Editing a minibinder against a Cellulomonas YCII-related protein

The target is a YCII-related domain-containing protein from Cellulomonas, possibly just one domain of it: MSTTTTWTVLLYGDEASWKALDGPALEALDASHRTFVARCAADGHEILASEQLEYAATARVVRRSAGRPAAPTDGPFAETAEQLGGFYLVRTADGVALAQLVAEVLTEDADIRPSVDHSA

The starting binder has 83 residues: SPSPEEREADLERLRELREALANDGMTPELREEIREFLLAVIEENRDRVGYFFRNLRRKVEAGEEDEVIFAIFDFLIAILEAQ

Computed backbone of the complex, before any changes:
């Protein structure tokens, strides 16, 4: 019996490229996520939660200066080519295998990290 | 999440409707049955469909080419079988 850990899969991409996808390309992107979800189920990676986020311009952004919050502003949070598009929260015994599956099946860039272990 | 009994009933019905689509094509009556049932299955399994939930629901509500509908059947069958 393997010990499971919770991992967060943060997905990034270029929003202009996403907005430009035509019908077949958008279906291919959707199909890649269907494949990922089905493979997680088959491989014992338990998806606890996930969300596809709206584009970054819809965000409310709070920044701190000298420990104090400024009033919220509109997004994006960062002026970078890639923006956060969504996430999966996954419980698994094998986070390396999970990352390999993301690389194999999904097309987004990803940052995949385990949750802090608070059991100590 | 549906019970094991509900999951098995959903699987049986998914397979029946998929077979009907393959054999008979998308008739008006079958279209309505498929749309109503797939929407119910998607909603019951929101957590497992996850990231993709809104897009999947939108596709079924609006209708899609048969090839895409077959892919959605296969996806739902796969996630229900993996329980």
């Amino acid at each position: 019996m393997s010990t499971t850990t919770t991992w967060t899969v943060l997905l990034y991409g270029d929003e202009a490229s996403w907005k430009a996808l035509d019908g077949p390309a958008l279906e291919a992107l959707d199909a890649s996520h269907r494949t990922f979800v089905a493979r997680c189920a088959a491989d014992g990676h338990e998806i606890l939660a996930s969300e596809q986020l709206e584009y970054a311009a819809t965000a409310r952004v709070v920044r701190r200066s000298a420990g104090r919050p400024a009033a919220p502003t509109d997004g994006p949070f960062a002026e970078t080519a890639e923006q956060l598009g969504g996430f999966y929260l996954v419980r698994t015994a094998d986070g390396v295998a999970l990352a390999q599956l993301v690389a194999e099946v999904l097309t987004e860039d990803a940052d995949i990290r385990p949750s802090v272990d608070h059991s100590a | 999440s549906p019970s094991p009994e509900e999951r098995e009933a959903d699987l049986e019905r998914l397979r029946e409707l998929r077979e009907a689509l393959a054999n008979d094509g998308m008739t008006p009556e079958l279209r309505e049955e498929i749309r109503e049932f797939l929407l119910a299955v998607i909603e019951e399994n929101r957590d497992r469909v996850g990231y993709f939930f809104r897009n999947l629901r939108r596709k079924v509500e609006a209708g899609e080419e048969d090839e895409v509908i077959f892919a959605i059947f296969d996806f739902l069958i796969a996630i229900l079988e993996a329980q």

The target site combines a helical face, including E27, D30, H33, R34, V37, A38 and A41, with strands carrying L11, E46 to Q52, and G85 to Y88. All structures and outcomes here are predictions, with no binding measurements behind them. Each mutant is compared with the parent sequence, the best design up to that point, and edited residues always belong to the binder.

Q: In helix 3, K59 forms salt bridges with target E27 and D30, while R48 in helix 2 grazes target V37 and A41. What does R48K/K59Y do?

A: It is predicted to be strongly deleterious. The mutant cannot be placed reliably on the target. R48K keeps its charge, so the likelier cost is putting a neutral tyrosine opposite two carboxylates.

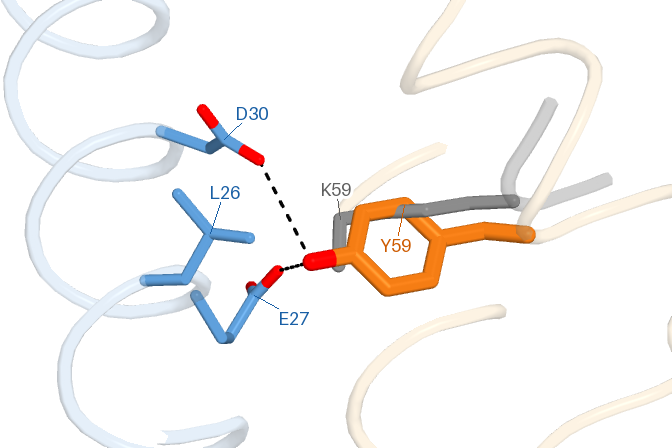
K59Y near target L26, E27 and D30, with the old side chain gray, the new one orange and target residues blue, as in all close-ups. The close-ups each come from a single predicted structure, whose polar contacts are dashed; the text counts only contacts that most of the models share.

Q: In helix 4, A71 brushes target R34 and A82 rests against target A41. How does A71G/A82F fare?

A: The pair is predicted to be highly deleterious, and its placement is uncertain. Glycine may loosen the helix, and phenylalanine may be too bulky where two alanines meet.

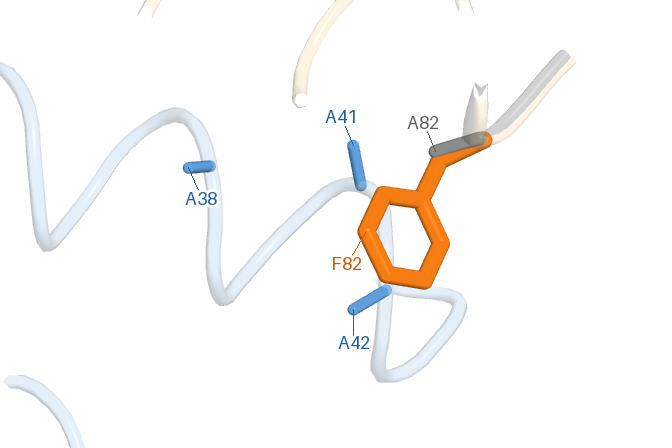
A82F, overlaid on the parent's pose, near target A38, A41 and A42.

Q: V68, also in helix 4, lies against target E27. What happens with V68I/A82G, which also edits the alanine facing target A41?

A: A strongly deleterious effect is predicted, with no dependable binding arrangement. Glycine removes a methyl group and favors helices less than alanine, though the larger isoleucine could also contribute.

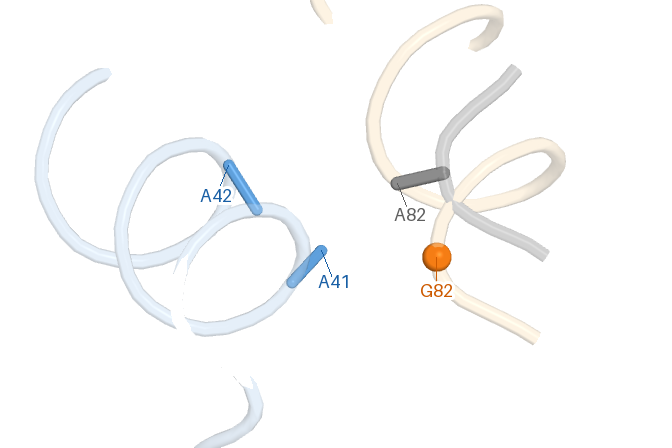
A82G near target A41 and A42.

Q: V49 in helix 2 skims target V37, and F75 in helix 4 covers target R34 and V37. What is expected of V49F/F75M?

A: This mutant is predicted to be deleterious. Its position on the target is unresolved, so contacts cannot tell us which edit is responsible.

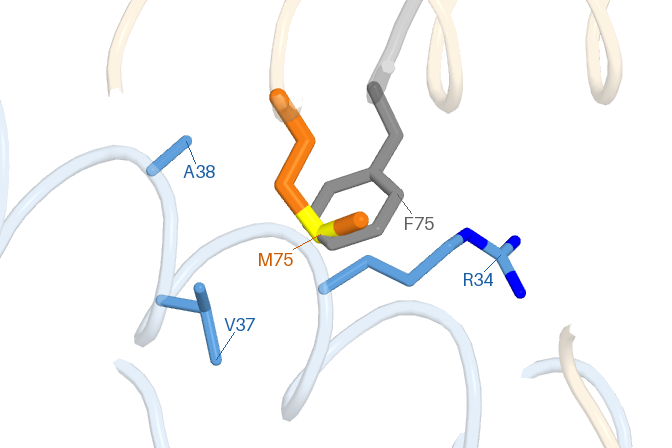
F75M near target R34, V37 and A38.

Q: N55 in helix 3 hydrogen-bonds to target Q52. What if the same edit at F75, over target R34 and V37, comes in N55R/F75M?

A: The combination is predicted to be strongly beneficial, and it becomes the parent sequence. R55 keeps the bond to target Q52, lies against target L26 and D30, and forms a salt bridge with D30. M75 spans target R34, V37 and A38. Elsewhere, binder D47 gains backbone hydrogen bonds with target S50 and binder R48 meets target I47, while binder F52 leaves target D30 and binder I79 leaves target A38.

Arginine's reach and charge plausibly suit this acidic patch, and flexible methionine can follow the helix surface. Neither edit is tested alone, but the contrast with V49F/F75M suggests that methionine is acceptable and casts suspicion on V49F.

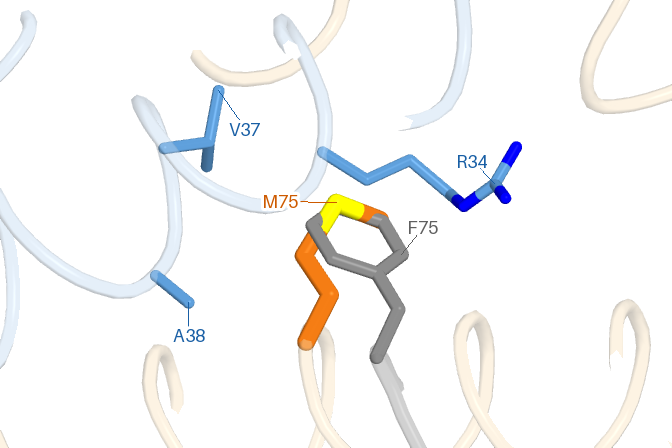
F75M beside target R34, V37 and A38.

Q: Y51, in the loop between helices 2 and 3, nestles among target L11, H33, E51, Q52, G85, G86 and Y88, and its backbone bonds to target S50. With R48 against target I47, how does R48Y/Y51W perform?

A: It is predicted to be markedly deleterious. Yet Y48 still touches target I47, and W51 keeps the tyrosine's contacts and adds a hydrogen bond to target H33. The contacts do not explain the loss, although a larger ring might strain the pocket.

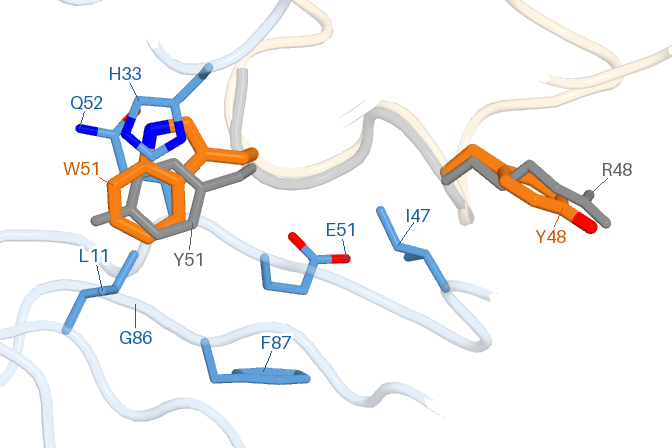
R48Y/Y51W with target L11, H33, I47, Q52 and F87.

Q: In helix 3, R54 has no lasting target partner, while R55 engages target L26, D30 and Q52. What does R54Y/R55K bring?

A: The prediction is strongly deleterious, and no clear pose emerges. Lysine keeps the charge but may be unable to link target D30 and Q52 as arginine's branched tip does. R54Y also removes a positive charge near an acidic surface.

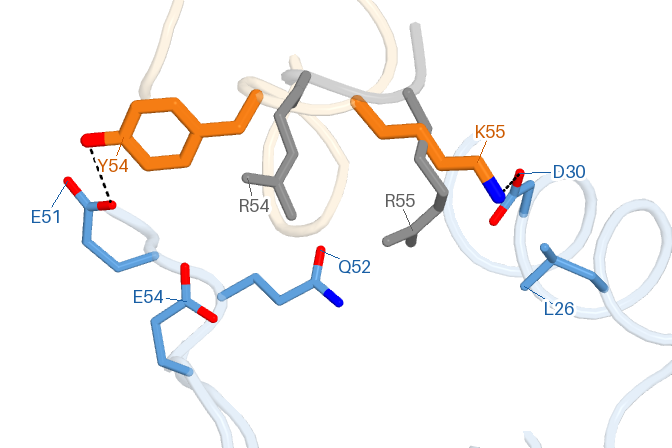
R54Y/R55K near target L26, D30, E51, Q52 and E54.

Q: Y51 fills the pocket by target L11, H33 and Y88, and R55 pairs with target D30. What follows from Y51Q/R55E?

A: These edits are predicted to be highly deleterious, leaving the binder without a trustworthy placement. Glutamine gives up the ring's broad surface, and glutamate probably repels target D30. Either could be enough.

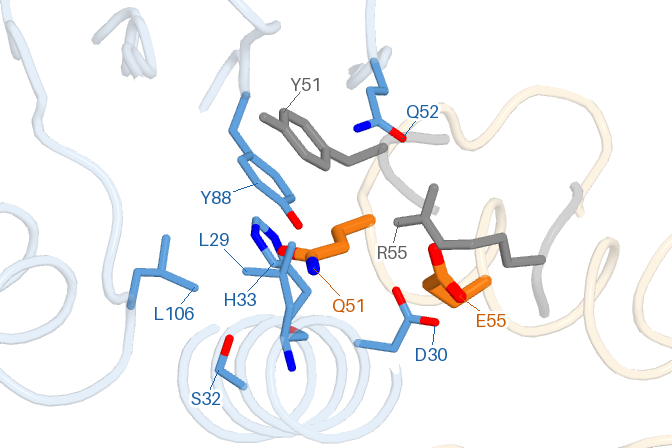
Y51Q/R55E, overlaid on the parent's pose, near target D30, H33, Q52 and Y88.

Q: K59 bridges target E27 and D30, and A78 in helix 4 sits against target A38. How does K59R/A78V compare?

A: It is predicted to be strongly deleterious. R59 keeps both salt bridges but fits less closely against target D30 and lies near the positive target R34. V78 touches target A38 and A42, and binder Y51 adds target F87. Charge repulsion or valine's poor fit to a helix may outweigh the added contacts, but the cause is unclear.

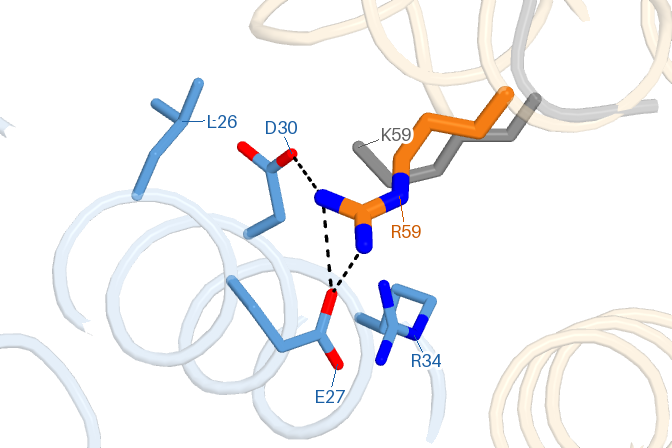
K59R near target L26, E27, D30 and R34.

Q: V68 now only grazes target E27 and R34, while K59 holds its salt bridges to target E27 and D30. What about K59Y/V68T?

A: A large deleterious change is predicted. T68 hydrogen-bonds to target E27, but Y59 finds no stable partner, and binder Y51 loses target G85. One neutral hydrogen bond probably cannot replace two salt bridges, a reading consistent with the earlier K59Y mutant.

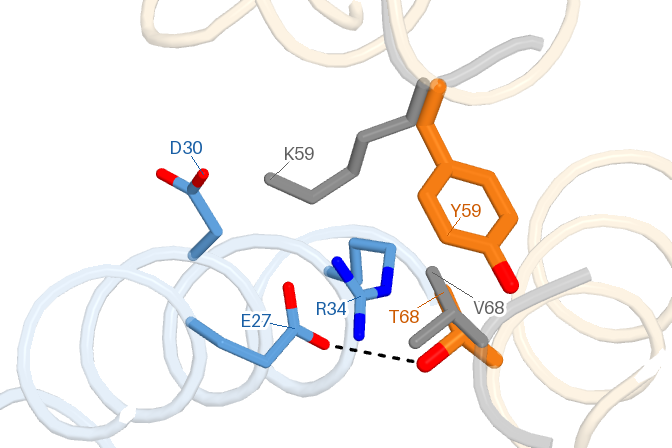
K59Y/V68T near target E27, D30 and R34.

Q: I72 in helix 4 lightly touches target R34, and R55 contacts target L26, D30 and Q52. What is the effect of R55L/I72P?

A: The mutant is predicted to be severely deleterious and has no well-defined position. Leucine can form neither of arginine's polar bonds, and proline, lacking a backbone NH, is likely to disrupt helix 4.

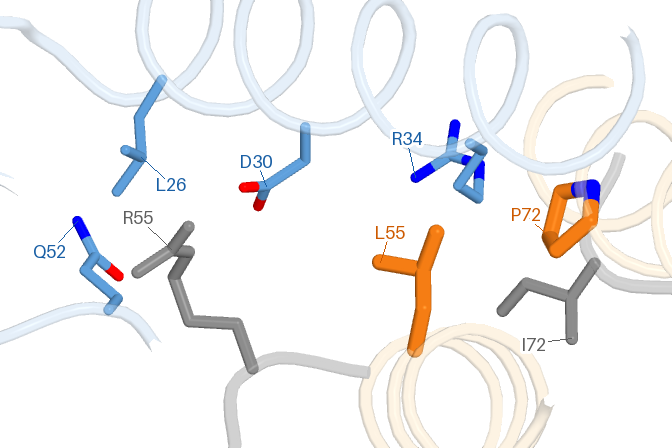
R55L/I72P, overlaid on the parent's pose, near target L26, D30, R34 and Q52.

Q: R48 leans on target I47, and I79 in helix 4 now leans on target V37. What does R48K/I79P do?

A: It is predicted to be strongly deleterious. K48 retains the contact with target I47, while P79 meets target A38 and A41 instead of V37. Binder K59 loses target D30, salt bridge included, and binder Y51 loses target G85. Proline may distort the helix enough to shift distant contacts.

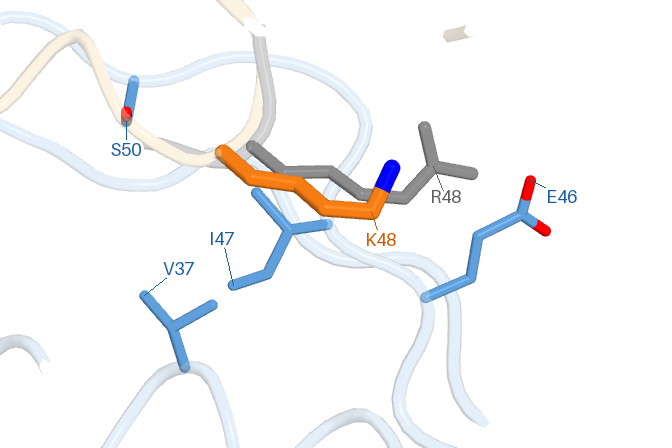
R48K near target V37, E46, I47 and S50.

Q: With Y51 in its pocket by target L11, H33 and Y88, and I79 against target V37, how does Y51H/I79R fare?

A: The outcome is predicted to be highly deleterious, and the docking is uncertain. Histidine's smaller, more polar ring may underfill the pocket, while arginine brings a charge to a nonpolar patch.

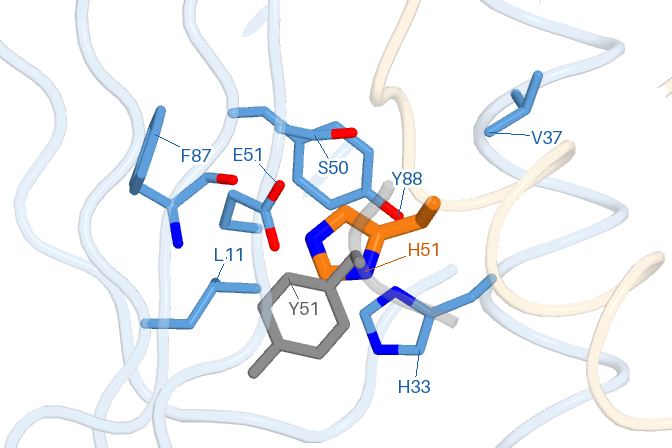
Y51H, overlaid on the parent's pose, near target L11, H33, S50, F87 and Y88.

Q: Y51G/A71Q edits that same pocket tyrosine and the alanine that brushes target R34. What is expected?

A: The edits are predicted to be strongly deleterious, with no reliable pose. Glycine would leave the pocket empty and the loop more mobile, which seems the likelier cause, though A71Q may add to it.

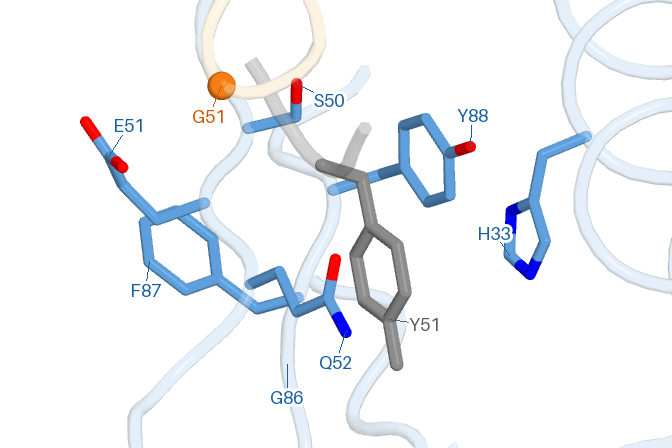
Y51G near target H33, S50, Q52, G86, F87 and Y88.

Q: At the end of helix 2, D47 makes backbone hydrogen bonds with target S50, and R48 touches target I47. What happens with D47R/R48K?

A: This pair is predicted to be beneficial and becomes the parent sequence. R47 preserves the bonds with target S50. K48 stays against target I47 and adds a hydrogen bond to its backbone. Exchanging an acid for a base may also suit a strand bearing target E46 and E51, although no new salt bridge appears. The credit cannot be divided, but the gain suggests that the earlier R48K mutants suffer mainly from their other edits.

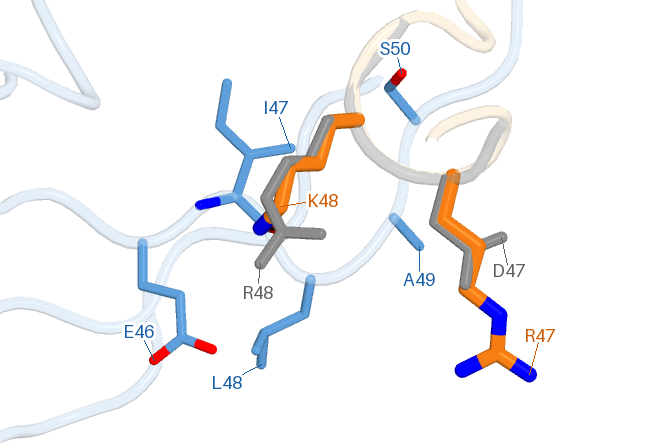
D47R/R48K along target E46, I47, L48, A49 and S50.

Q: M75 lies across target R34, V37 and A38, and I72 skims target R34. How does I72E/M75H perform?

A: A strongly deleterious result is predicted, and the binder's location is unresolved. Glutamate could in principle pair with target R34, but two polar replacements probably weaken the nonpolar face of helix 4.

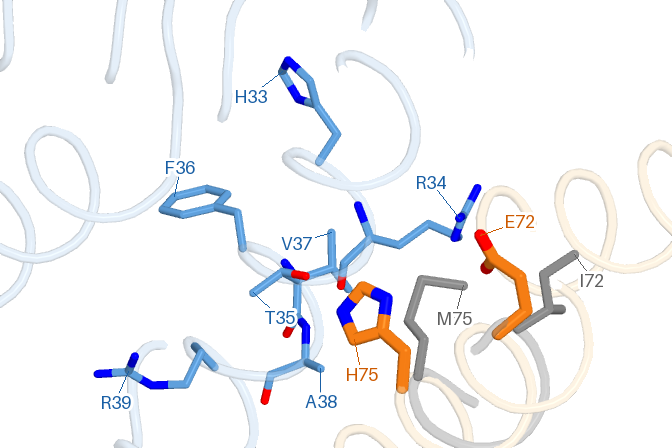
I72E/M75H, overlaid on the parent's pose, near target H33, R34, V37 and A38.

Q: In the loop, G50 bonds to target S50 through its backbone, and F52 now sits against target H33, R34 and V37. What comes of G50R/F52Y?

A: It is predicted to be markedly deleterious. R50 keeps the backbone bond and gains a salt bridge with target E51, but Y52 contacts only target H33 and R34. Binder Y51 loses its backbone bond to target S50, and binder R55 its bond to target Q52. The loop may need glycine's freedom, or the added hydroxyl may displace the ring from target V37.

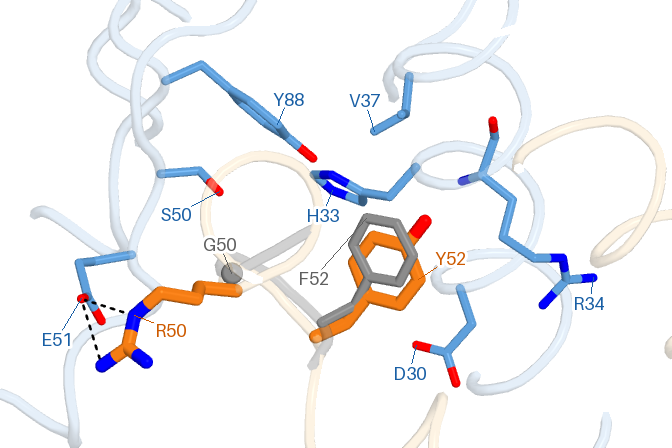
G50R/F52Y near target H33, R34, V37, S50 and E51.

The best design carries D47R/R48K/N55R/F75M, has a confidently modelled interface, and is predicted to be a large improvement on the start: SPSPEEREADLERLRELREALANDGMTPELREEIREFLLAVIEENRRKVGYFFRRLRRKVEAGEEDEVIFAIFDMLIAILEAQ

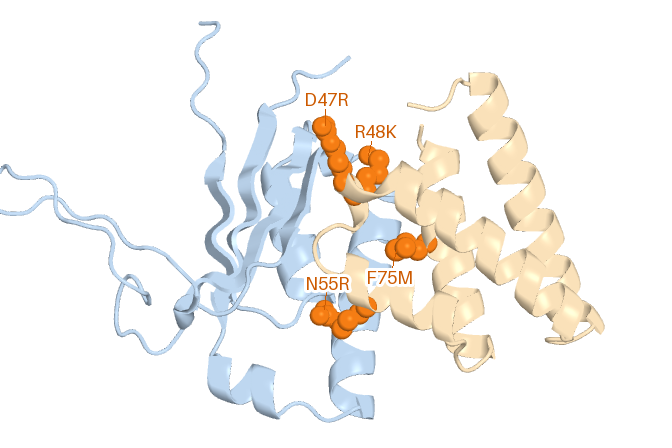
The final complex, with the target pale blue, the binder pale orange and side chains that differ from the start as orange spheres.

Because every mutant carries two edits, preferences at single positions remain inferences. At the center, the predictions favor binder Y51 in the pocket formed by target L11, H33, G86 and Y88, flanked by G50 and F52. Every mutant replacing this tyrosine, whether with something larger or smaller, fares much worse. Along the target strand, they favor R47 and K48, with backbone hydrogen bonds to target S50 and I47.

At the acidic patch, the predictions favor positive side chains of particular shapes: R55 linking target D30 and Q52, and K59 bridging target E27 and D30. Against target V37, A38 and A41, they favor a nonpolar face on helix 4, with flexible M75, aliphatic I79 and small A78 and A82.

They disfavor proline or glycine in helix 4, polar groups on its nonpolar face, extra bulk at binder positions 49 and 82, and loss of positive charge at 55 or 59. An added hydrogen bond or salt bridge is not enough in these models, especially when established contacts are lost along the way.